# Fitting an antibody to a charged patch on phage integration host factor

How does an antibody grip a surface where arginines and a lysine mingle with methionines, tyrosines and exposed backbone? It must cover the greasy groups without leaving the polar ones short of partners. That is the problem this site on phage integration host factor poses for an antibody Fv. Every structure here is modelled, and every statement about binding rests on a computed assessment of the interface, not on an experiment.

Target sequence: MSKDKTMNRTDVARAISQYTGYRMKDVLAILQMEDEVITQAISQGISIKNHKLWKLNIKKKPEKVAWDGISKKTFIQPEKYVVKFVPLSRLKEAIDTYNEEND

Starting design: VH: QVQLVQSGAEVRKPGASTKVSCKASGYIDTYAAVHWVRQAPGQGLEWMGIIFDDTGLITYAQKLQGRVTMTRDTSTSTVYMELSSLRSEDTAVYYCARNNYMEEDDYSAIEYWGQGTLVTVSS VL: QSVLTQPSSVSGTPGQRVTISCSGSSSNIGSGLVNWYQQLPGTAPKLLIYGNNYRPSGVPDRFSGSKSGTSASLAISGLQSEDEADYYCAATDISRAVPVFGGGTKLTVL

Predicted complex (target, then binder):
């Protein structure tokens, strides 16, 4: 069965295992722990950068007055923090390569 | 038991291309990856690249980037390696090989090798 | 030049113990797993040791592998004439994300 277009966690782990020789179960455990570390960091307001690949920035959106088209009245959108995914040079170069091969 | 059977020996002129096939027989692992490794006469082993049979993900050795193409035919359990713009230094035995990776709790390593395909590049 | 360095040749007499060294760097042997391959004359390589020191089924226990720091070693005890072959170490180089091989060691049984 072909899994073209989208690799899931298991597919990524298998590739890492095949490149490195490390056991599939160890790779999966490490990747799961990475998820947990990232989640804990974000919940504590700590941004994460994977050098040249991507970063997760915590940005503050200021309070603003907004219009609710359904209720037809204004309301206050409170100040809140959001997470922004920012692709960096390695991802930008990777998609540029794909675009060149498919233009 | 997995056996990898490769296409026969070839003689090519400089500037031509060669395409070597590698057919798996016996048990077929739906998550196996196929490596290509070459060995010039009297020389050591040189890794050329890997193609993942399930996802189609490919990585080529940087030295060969732009000249090597790996493809697969999942319906016939066959992978192909094509090397273009051949030079005399491309004369080698070309091997396909698969990892032993079948279990989550075992280490992965290249275990099953084809018989090799001699490609001779001469003018 | 091979990324992993092996002596070009090693010799021994039947019954002896011989070792074959493999020297690398922190980006390959130092951070990853080492495999060893035996190549008999005229044949494809055969996996001999994987995961630094594991033997696949069918490989005798007189073959053993070890790793320390950025170096690895293959030991063959009770040397036999059929052990005469070329031996290759291999590891993944993390900085290149690719497998690398040693230059090979020709073992001669005298």
């Amino acid at each position: 069965m072909s899994k073209d277009k989208t690799m899931n966690r298991t597919d990524v782990a298998r590739a890492i295992s095949q490149y490195t020789g490390y056991r599939m179960k160890d790779v999966l455990a490490i990747l799961q722990m990475e998820d947990e570390v990232i989640t804990q960091a974000i919940s504590q307001g700590i941004s994460i950068k994977n050098h040249k690949l991507w970063k997760l920035n915590i940005k503050k959106k200021p309070e603003k007055v907004a219009w609710d088209g359904i209720s037809k009245k204004t309301f206050i959108q409170p100040e809140k923090y959001v997470v922004k995914f920012v692709p960096l040079s390695r991802l930008k170069e990777a998609i540029d390569t794909y675009n060149e091969e498919n233009d | 038991q997995v056996q990898l059977v490769q296409s026969g020996a070839e003689v090519r002129k400089p500037g031509a291309s060669t395409k070597v096939s590698c057919k798996a027989s016996g048990y077929i692992d739906t998550y196996a990856a196929v490596h290509w490794v070459r060995q010039a006469p009297g020389q050591g082993l040189e890794w050329m690249g890997i193609i993942f049979d399930d996802t189609g993900l490919i990585t080529y050795a940087q030295k060969l980037q732009g000249r090597v193409t790996m493809t697969r035919d999942t319906s016939t359990s066959t992978v192909y390696m094509e090397l273009s713009s051949l030079r005399s230094e491309d004369t080698a035995v070309y091997y396909c090989a698969r990892n032993n990776y079948m279990e989550e709790d075992d280490y992965s390593a290249i275990e099953y090798w084809g018989q090799g395909t001699l490609v001779t590049v001469s003018s | 030049q091979s990324v992993l360095t092996q002596p070009s040749s090693v010799s021994g007499t039947p019954g002896q113990r011989v070792t074959i060294s493999c020297s690398g760097s922190s980006s390959n042997i130092g951070s990853g797993l080492v495999n060893w391959y035996q190549q008999l004359p005229g044949t494809a390589p055969k996996l001999l040791i994987y995961g630094n020191n594991y033997r696949p089924s069918g490989v005798p226990d007189r073959f053993s592998g070890s790793k320390s720091g950025t170096s690895a070693s293959l030991a063959i005890s009770g040397l036999q004439s059929e052990d005469e072959a070329d031996y290759y170490c291999a590891a993944t180089d993390i900085s290149r994300a690719v497998p690398v091989f040693g230059g090979g060691t020709k073992l001669t049984v005298l």

Numbering runs sequentially along each chain. Antibody residues are marked VH or VL, and all others belong to the target. Each round makes one change to the baseline, the best design so far.

## Around the target's Gly21–Arg23 loop

Round 1. VL Gly32, in CDR-L1, only grazes Tyr22. What does VL G32R do?

Prediction: Binding is reduced. The model finds no reliable placement for the variant. Arginine may be too long for this spot, or unwelcome near a positively charged surface.

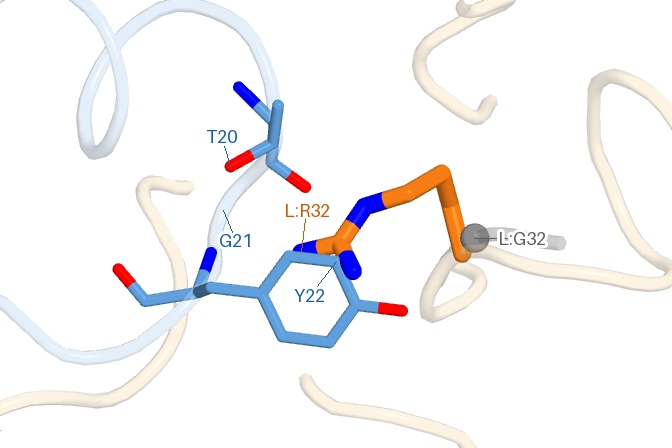
VL G32R overlaid on the baseline pose near Thr20, Gly21 and Tyr22, with the old side chain gray, the new one orange and the target blue. Here and below, any dashes link polar atoms that lie close in one sampled model; a bond that most other predictions lack is treated as absent in the text.

Round 2. VH Tyr107, in CDR-H3, rests against Arg23. What follows when VH Y107F removes its hydroxyl?

Prediction: The change is predicted to strengthen binding and enters the baseline. The ring now meets Tyr22 as well as Arg23, and VH Ala33 gains contact with Gln18. Perhaps the ring settles more easily with no hydroxyl to accommodate.

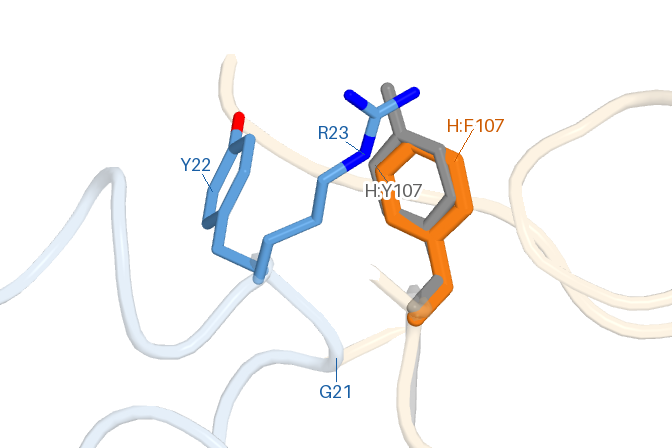
VH Y107F with Gly21, Tyr22 and Arg23.

Round 3. VH Ser108, in CDR-H3, lies against Gly21 and shares a backbone hydrogen bond with it. How does VH S108N fare?

Prediction: Binding is about the same, so serine stays. Asparagine keeps the Gly21 contacts, hydrogen-bonds to Ser17 and touches Gln18. The new bond may merely repay the cost of taking water away from the amide.

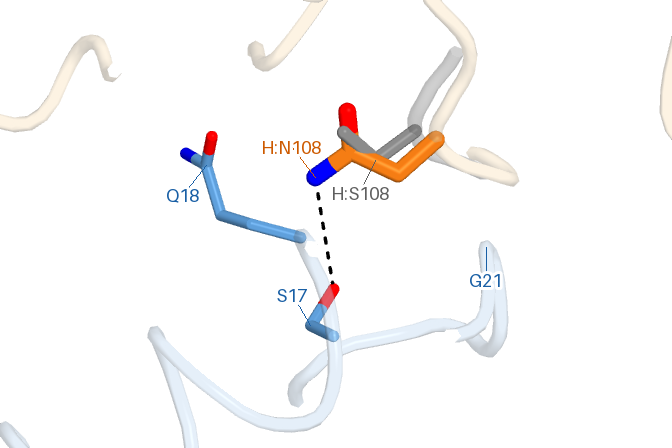
VH S108N with Ser17, Gln18 and Gly21.

Round 4. VL Tyr54, in CDR-L2, has no lasting contact with the target. What is the effect of VL Y54L?

Prediction: Binding is reduced. Leucine makes no stable contact either, but VH Asn99 loses its packing on Gln18 and VH Glu104 its backbone bond to Lys25. The tyrosine may support CDR-H3 indirectly.

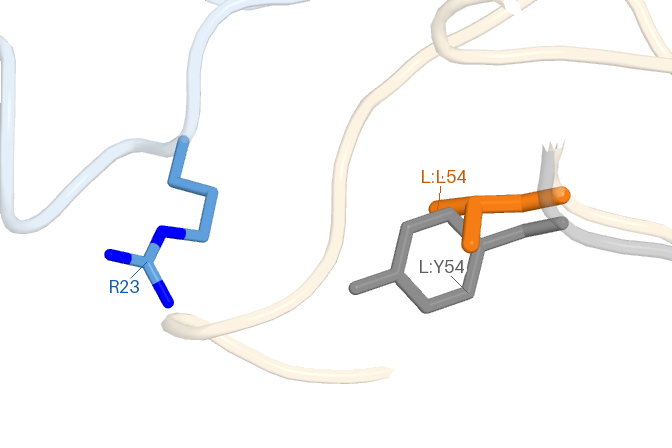
VL Y54L with Arg23.

Round 5. VH Glu104, in CDR-H3, leans on Met24 and forms backbone hydrogen bonds with Met24 and Lys25. What happens with VH E104L?

Prediction: The change is predicted to weaken binding sharply, and no dependable pose emerges. A branched, greasy side chain may suit this polar stretch of loop poorly, though without a pose that remains a guess.

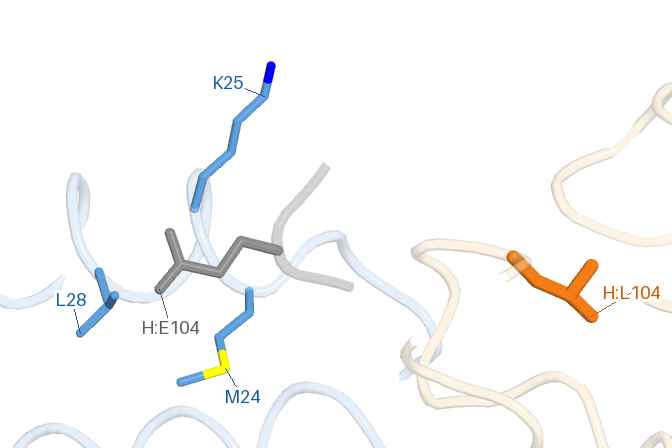
VH E104L overlaid on the baseline pose near Met24, Lys25 and Leu28.

Round 6. VH Phe107 covers Tyr22 and Arg23. How does the smaller, more polar ring of VH F107H compare?

Prediction: Binding is essentially unchanged, and phenylalanine remains. Histidine still meets Arg23 and trades the Tyr22 contact for a hydrogen bond to the Gly21 backbone, while VH Tyr101 reaches Met24. These gains and losses seem to balance.

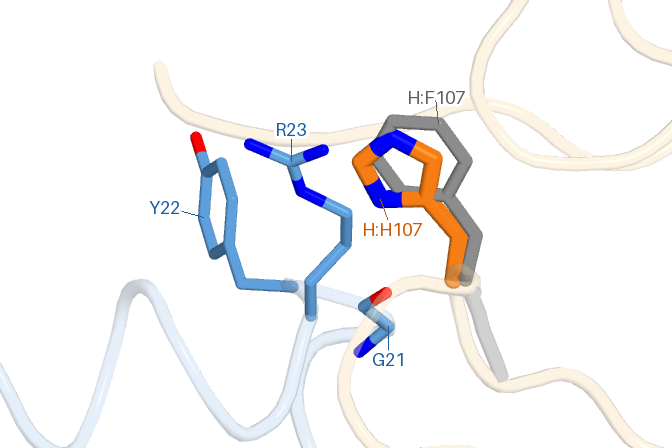
VH F107H with Gly21, Tyr22 and Arg23.

## Along the target's Asp11–Thr20 helix and its flanks

Round 7. VH Tyr31, in CDR-H1, packs against Arg14 and makes a backbone hydrogen bond to Gln18. What comes of VH Y31K?

Prediction: Binding is improved, and lysine is carried forward. It preserves both contacts but brings a positive charge close to Arg14. Elsewhere, VH Thr59 gains packing on Tyr19 and VH Ala33 loses it on Gln18. These contacts do not readily explain the gain.

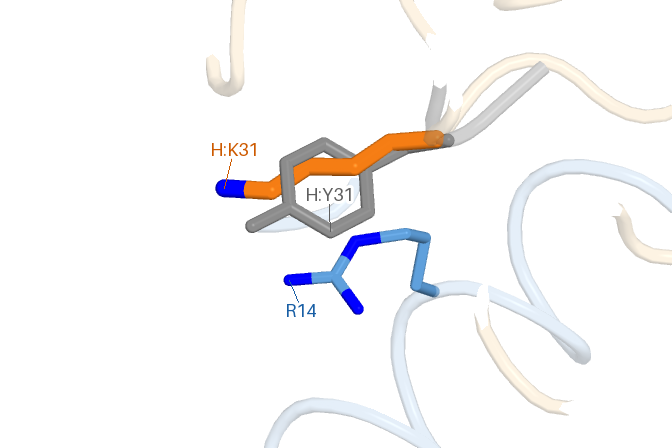
VH Y31K with Arg14.

Round 8. VL Gly32 still just brushes Tyr22. What does VL G32S do?

Prediction: Serine is predicted to strengthen binding and joins the baseline. It sits against Thr20, and VL Leu33 gains a backbone hydrogen bond with that residue. VH Asn99 bonds to the Gln18 backbone and VH Met102 reaches Met24, while VH Phe52 leaves Gln18 and VH Thr59 leaves Tyr19. A small side chain probably fills a space that cannot take arginine, and may steady the loop.

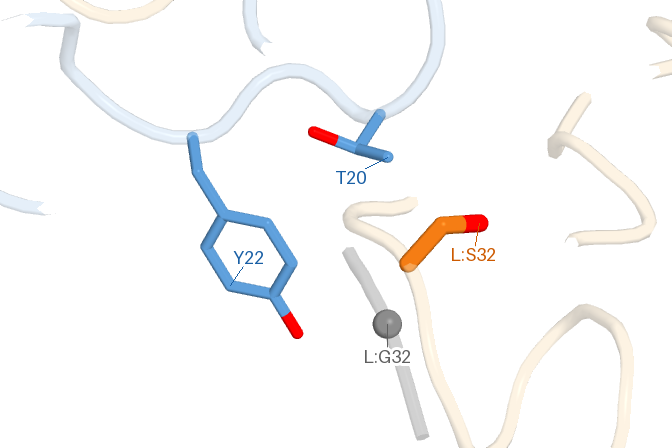
VL G32S with Thr20 and Tyr22.

Round 9. VH Thr55, in CDR-H2, touches Met7 and Asp11. How does the bulkier VH T55F fare?

Prediction: Binding holds level, so threonine stays. Phenylalanine meets the same two residues, and VH Met102 slips off Met24. The extra bulk apparently finds nothing more to grip.

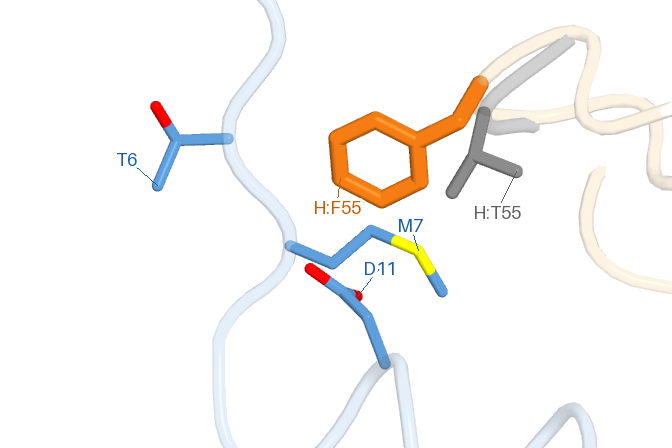
VH T55F with Thr6, Met7 and Asp11.

Round 10. VH Asp106, in CDR-H3, skims Arg23 and Met24. What follows from reversing its charge with VH D106R?

Prediction: Binding changes little, and aspartate is retained. Arginine only skims Arg23. VH Phe52 regains Gln18, while VH Asn99 loses its bond there. This position is probably too peripheral for its charge to count.

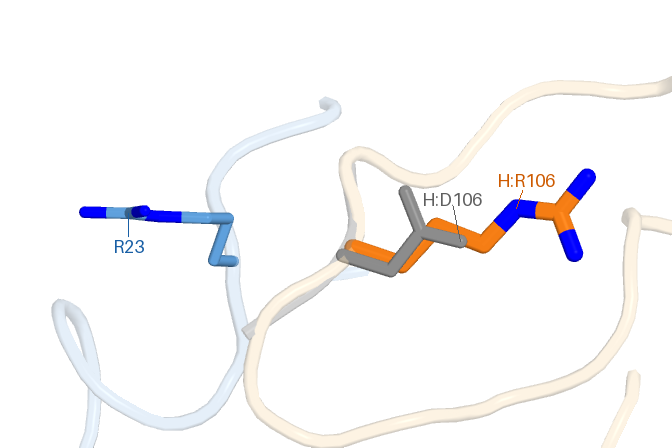
VH D106R with Arg23.

Round 11. VH Leu57, in CDR-H2, lies against Met7. What is the effect of VH L57T?

Prediction: Binding is greatly reduced, and the model cannot place the variant with confidence. Shorter and more polar, threonine likely fails to cover the methionine as leucine does.

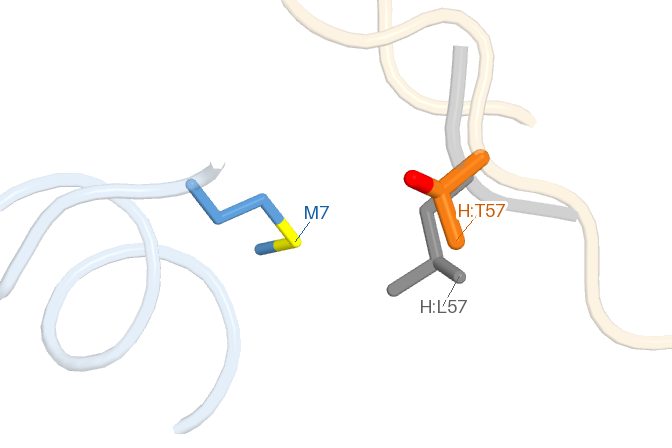
VH L57T overlaid on the baseline pose near Met7.

## Where CDR-L3 and CDR-H3 meet the target

Round 12. VL Ile94, in CDR-L3, makes only glancing contact with Thr20. What happens with VL I94Y?

Prediction: The change is predicted to weaken binding. Tyrosine packs against Thr20 and VH Phe52 regains Gln18, but VL Ser32 loses Thr20 and VL Ala97 loses Tyr19. The ring seems to win its contact at its neighbours' expense.

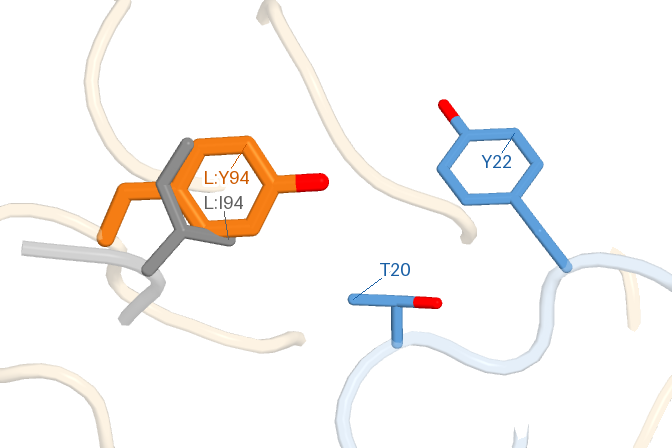
VL I94Y with Thr20 and Tyr22.

Round 13. In the current baseline, VH Glu104 holds Lys25 through a backbone hydrogen bond. How does VH E104S compare?

Prediction: Binding is about unchanged, so glutamate stays. Serine only grazes Arg23, Met24 and Lys25. VH Phe52 picks up Gln18, and VH Met102 lets go of Met24. Neither the charge nor the backbone bond appears essential, which suggests that leucine's penalty comes from its shape or greasiness.

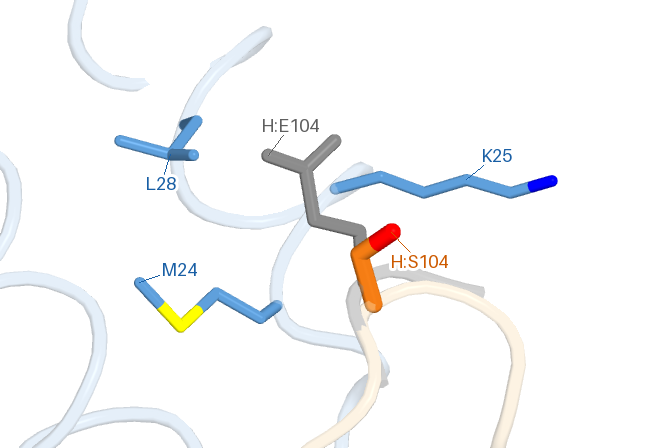
VH E104S with Met24, Lys25 and Leu28.

Round 14. VH Asn99, in CDR-H3, packs against Gln18 and hydrogen-bonds to its backbone. What does the extra methylene of VH N99Q do?

Prediction: Binding is reduced. Glutamine keeps both contacts, VH Tyr101 bonds to Ser17 and VH Phe52 reaches Gln18. However, VH Ala33 loses its backbone bond to Gln18, and VH Met102 loses both Gln18 and Met24. The longer side chain plausibly nudges a close-fitting cluster apart.

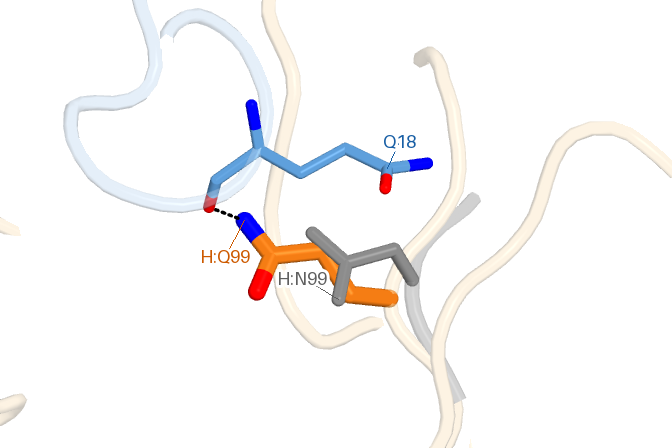
VH N99Q with Gln18.

Round 15. VL Ile94 still barely reaches Thr20. How does VL I94F, a ring with no hydroxyl, fare?

Prediction: Phenylalanine is predicted to weaken binding. Like tyrosine, it meets Thr20 while VL Ser32 loses that contact. VH Met102 also leaves Gln18 and Met24. The shared result points to the ring's bulk as the likely problem.

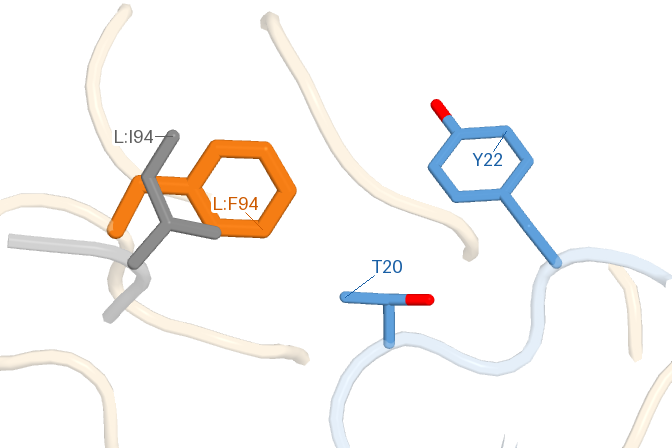
VL I94F with Thr20 and Tyr22.

Round 16. VL Ala97, in CDR-L3, sits against Tyr19. What comes of VL A97F?

Prediction: Binding is reduced. The ring still touches Tyr19, VH Phe52 gains Gln18 and VH Glu104 gains Met24, but VH Asn99 loses its bond to the Gln18 backbone. Tyr19 is already well surrounded, so added bulk may shift the fit.

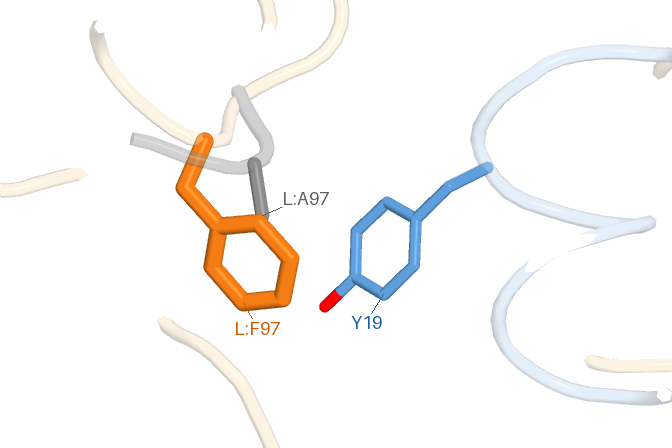
VL A97F with Tyr19.

## What the target wants

The best design comes from round 8 and combines VH Y107F, VH Y31K and VL G32S. Its predicted binding is much improved over the start, with moderate confidence in the modelled interface.

Final design: VH: QVQLVQSGAEVRKPGASTKVSCKASGYIDTKAAVHWVRQAPGQGLEWMGIIFDDTGLITYAQKLQGRVTMTRDTSTSTVYMELSSLRSEDTAVYYCARNNYMEEDDFSAIEYWGQGTLVTVSS VL: QSVLTQPSSVSGTPGQRVTISCSGSSSNIGSSLVNWYQQLPGTAPKLLIYGNNYRPSGVPDRFSGSKSGTSASLAISGLQSEDEADYYCAATDISRAVPVFGGGTKLTVL

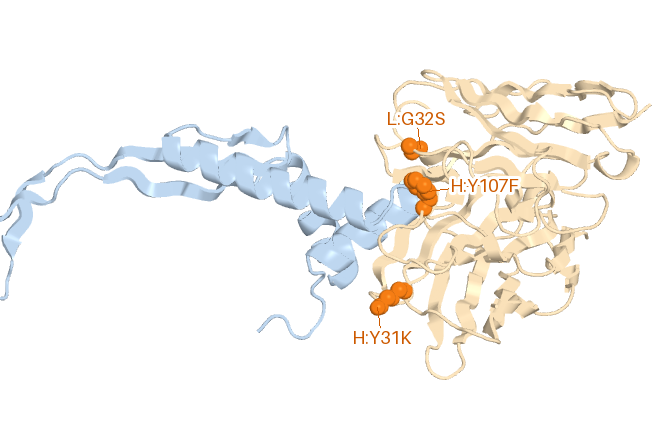
The final complex, with the target pale blue, the antibody pale orange and the changed side chains as orange spheres.

The predictions favor a close fit around Gln18, Tyr19 and Thr20. VH Ala33, Asn99 and Met102 hold Gln18, while VH Ile50 and Phe52 and VL Thr92, Ala97 and Pro99 surround Tyr19. Short side chains do best where tested: asparagine at VH 99, alanine at VL 97 and serine at VL 32.

Farther out, they favor hydrophobic leucine at VH 57 against Met7, and phenylalanine or histidine at VH 107 against Arg23. Arg14 meets the favored lysine at VH 31 and forms a salt bridge with VH Asp54, which is untested. VH 104 accepts polar glutamate or serine, and VH 55, 106 and 108 each tolerate the alternative tried.

The predictions argue against aromatic rings at VL 94 and 97, arginine at VL 32, glutamine at VH 99, threonine at VH 57 and leucine at VH 104. They also favor keeping VL Tyr54, even though it has no steady hold on the target.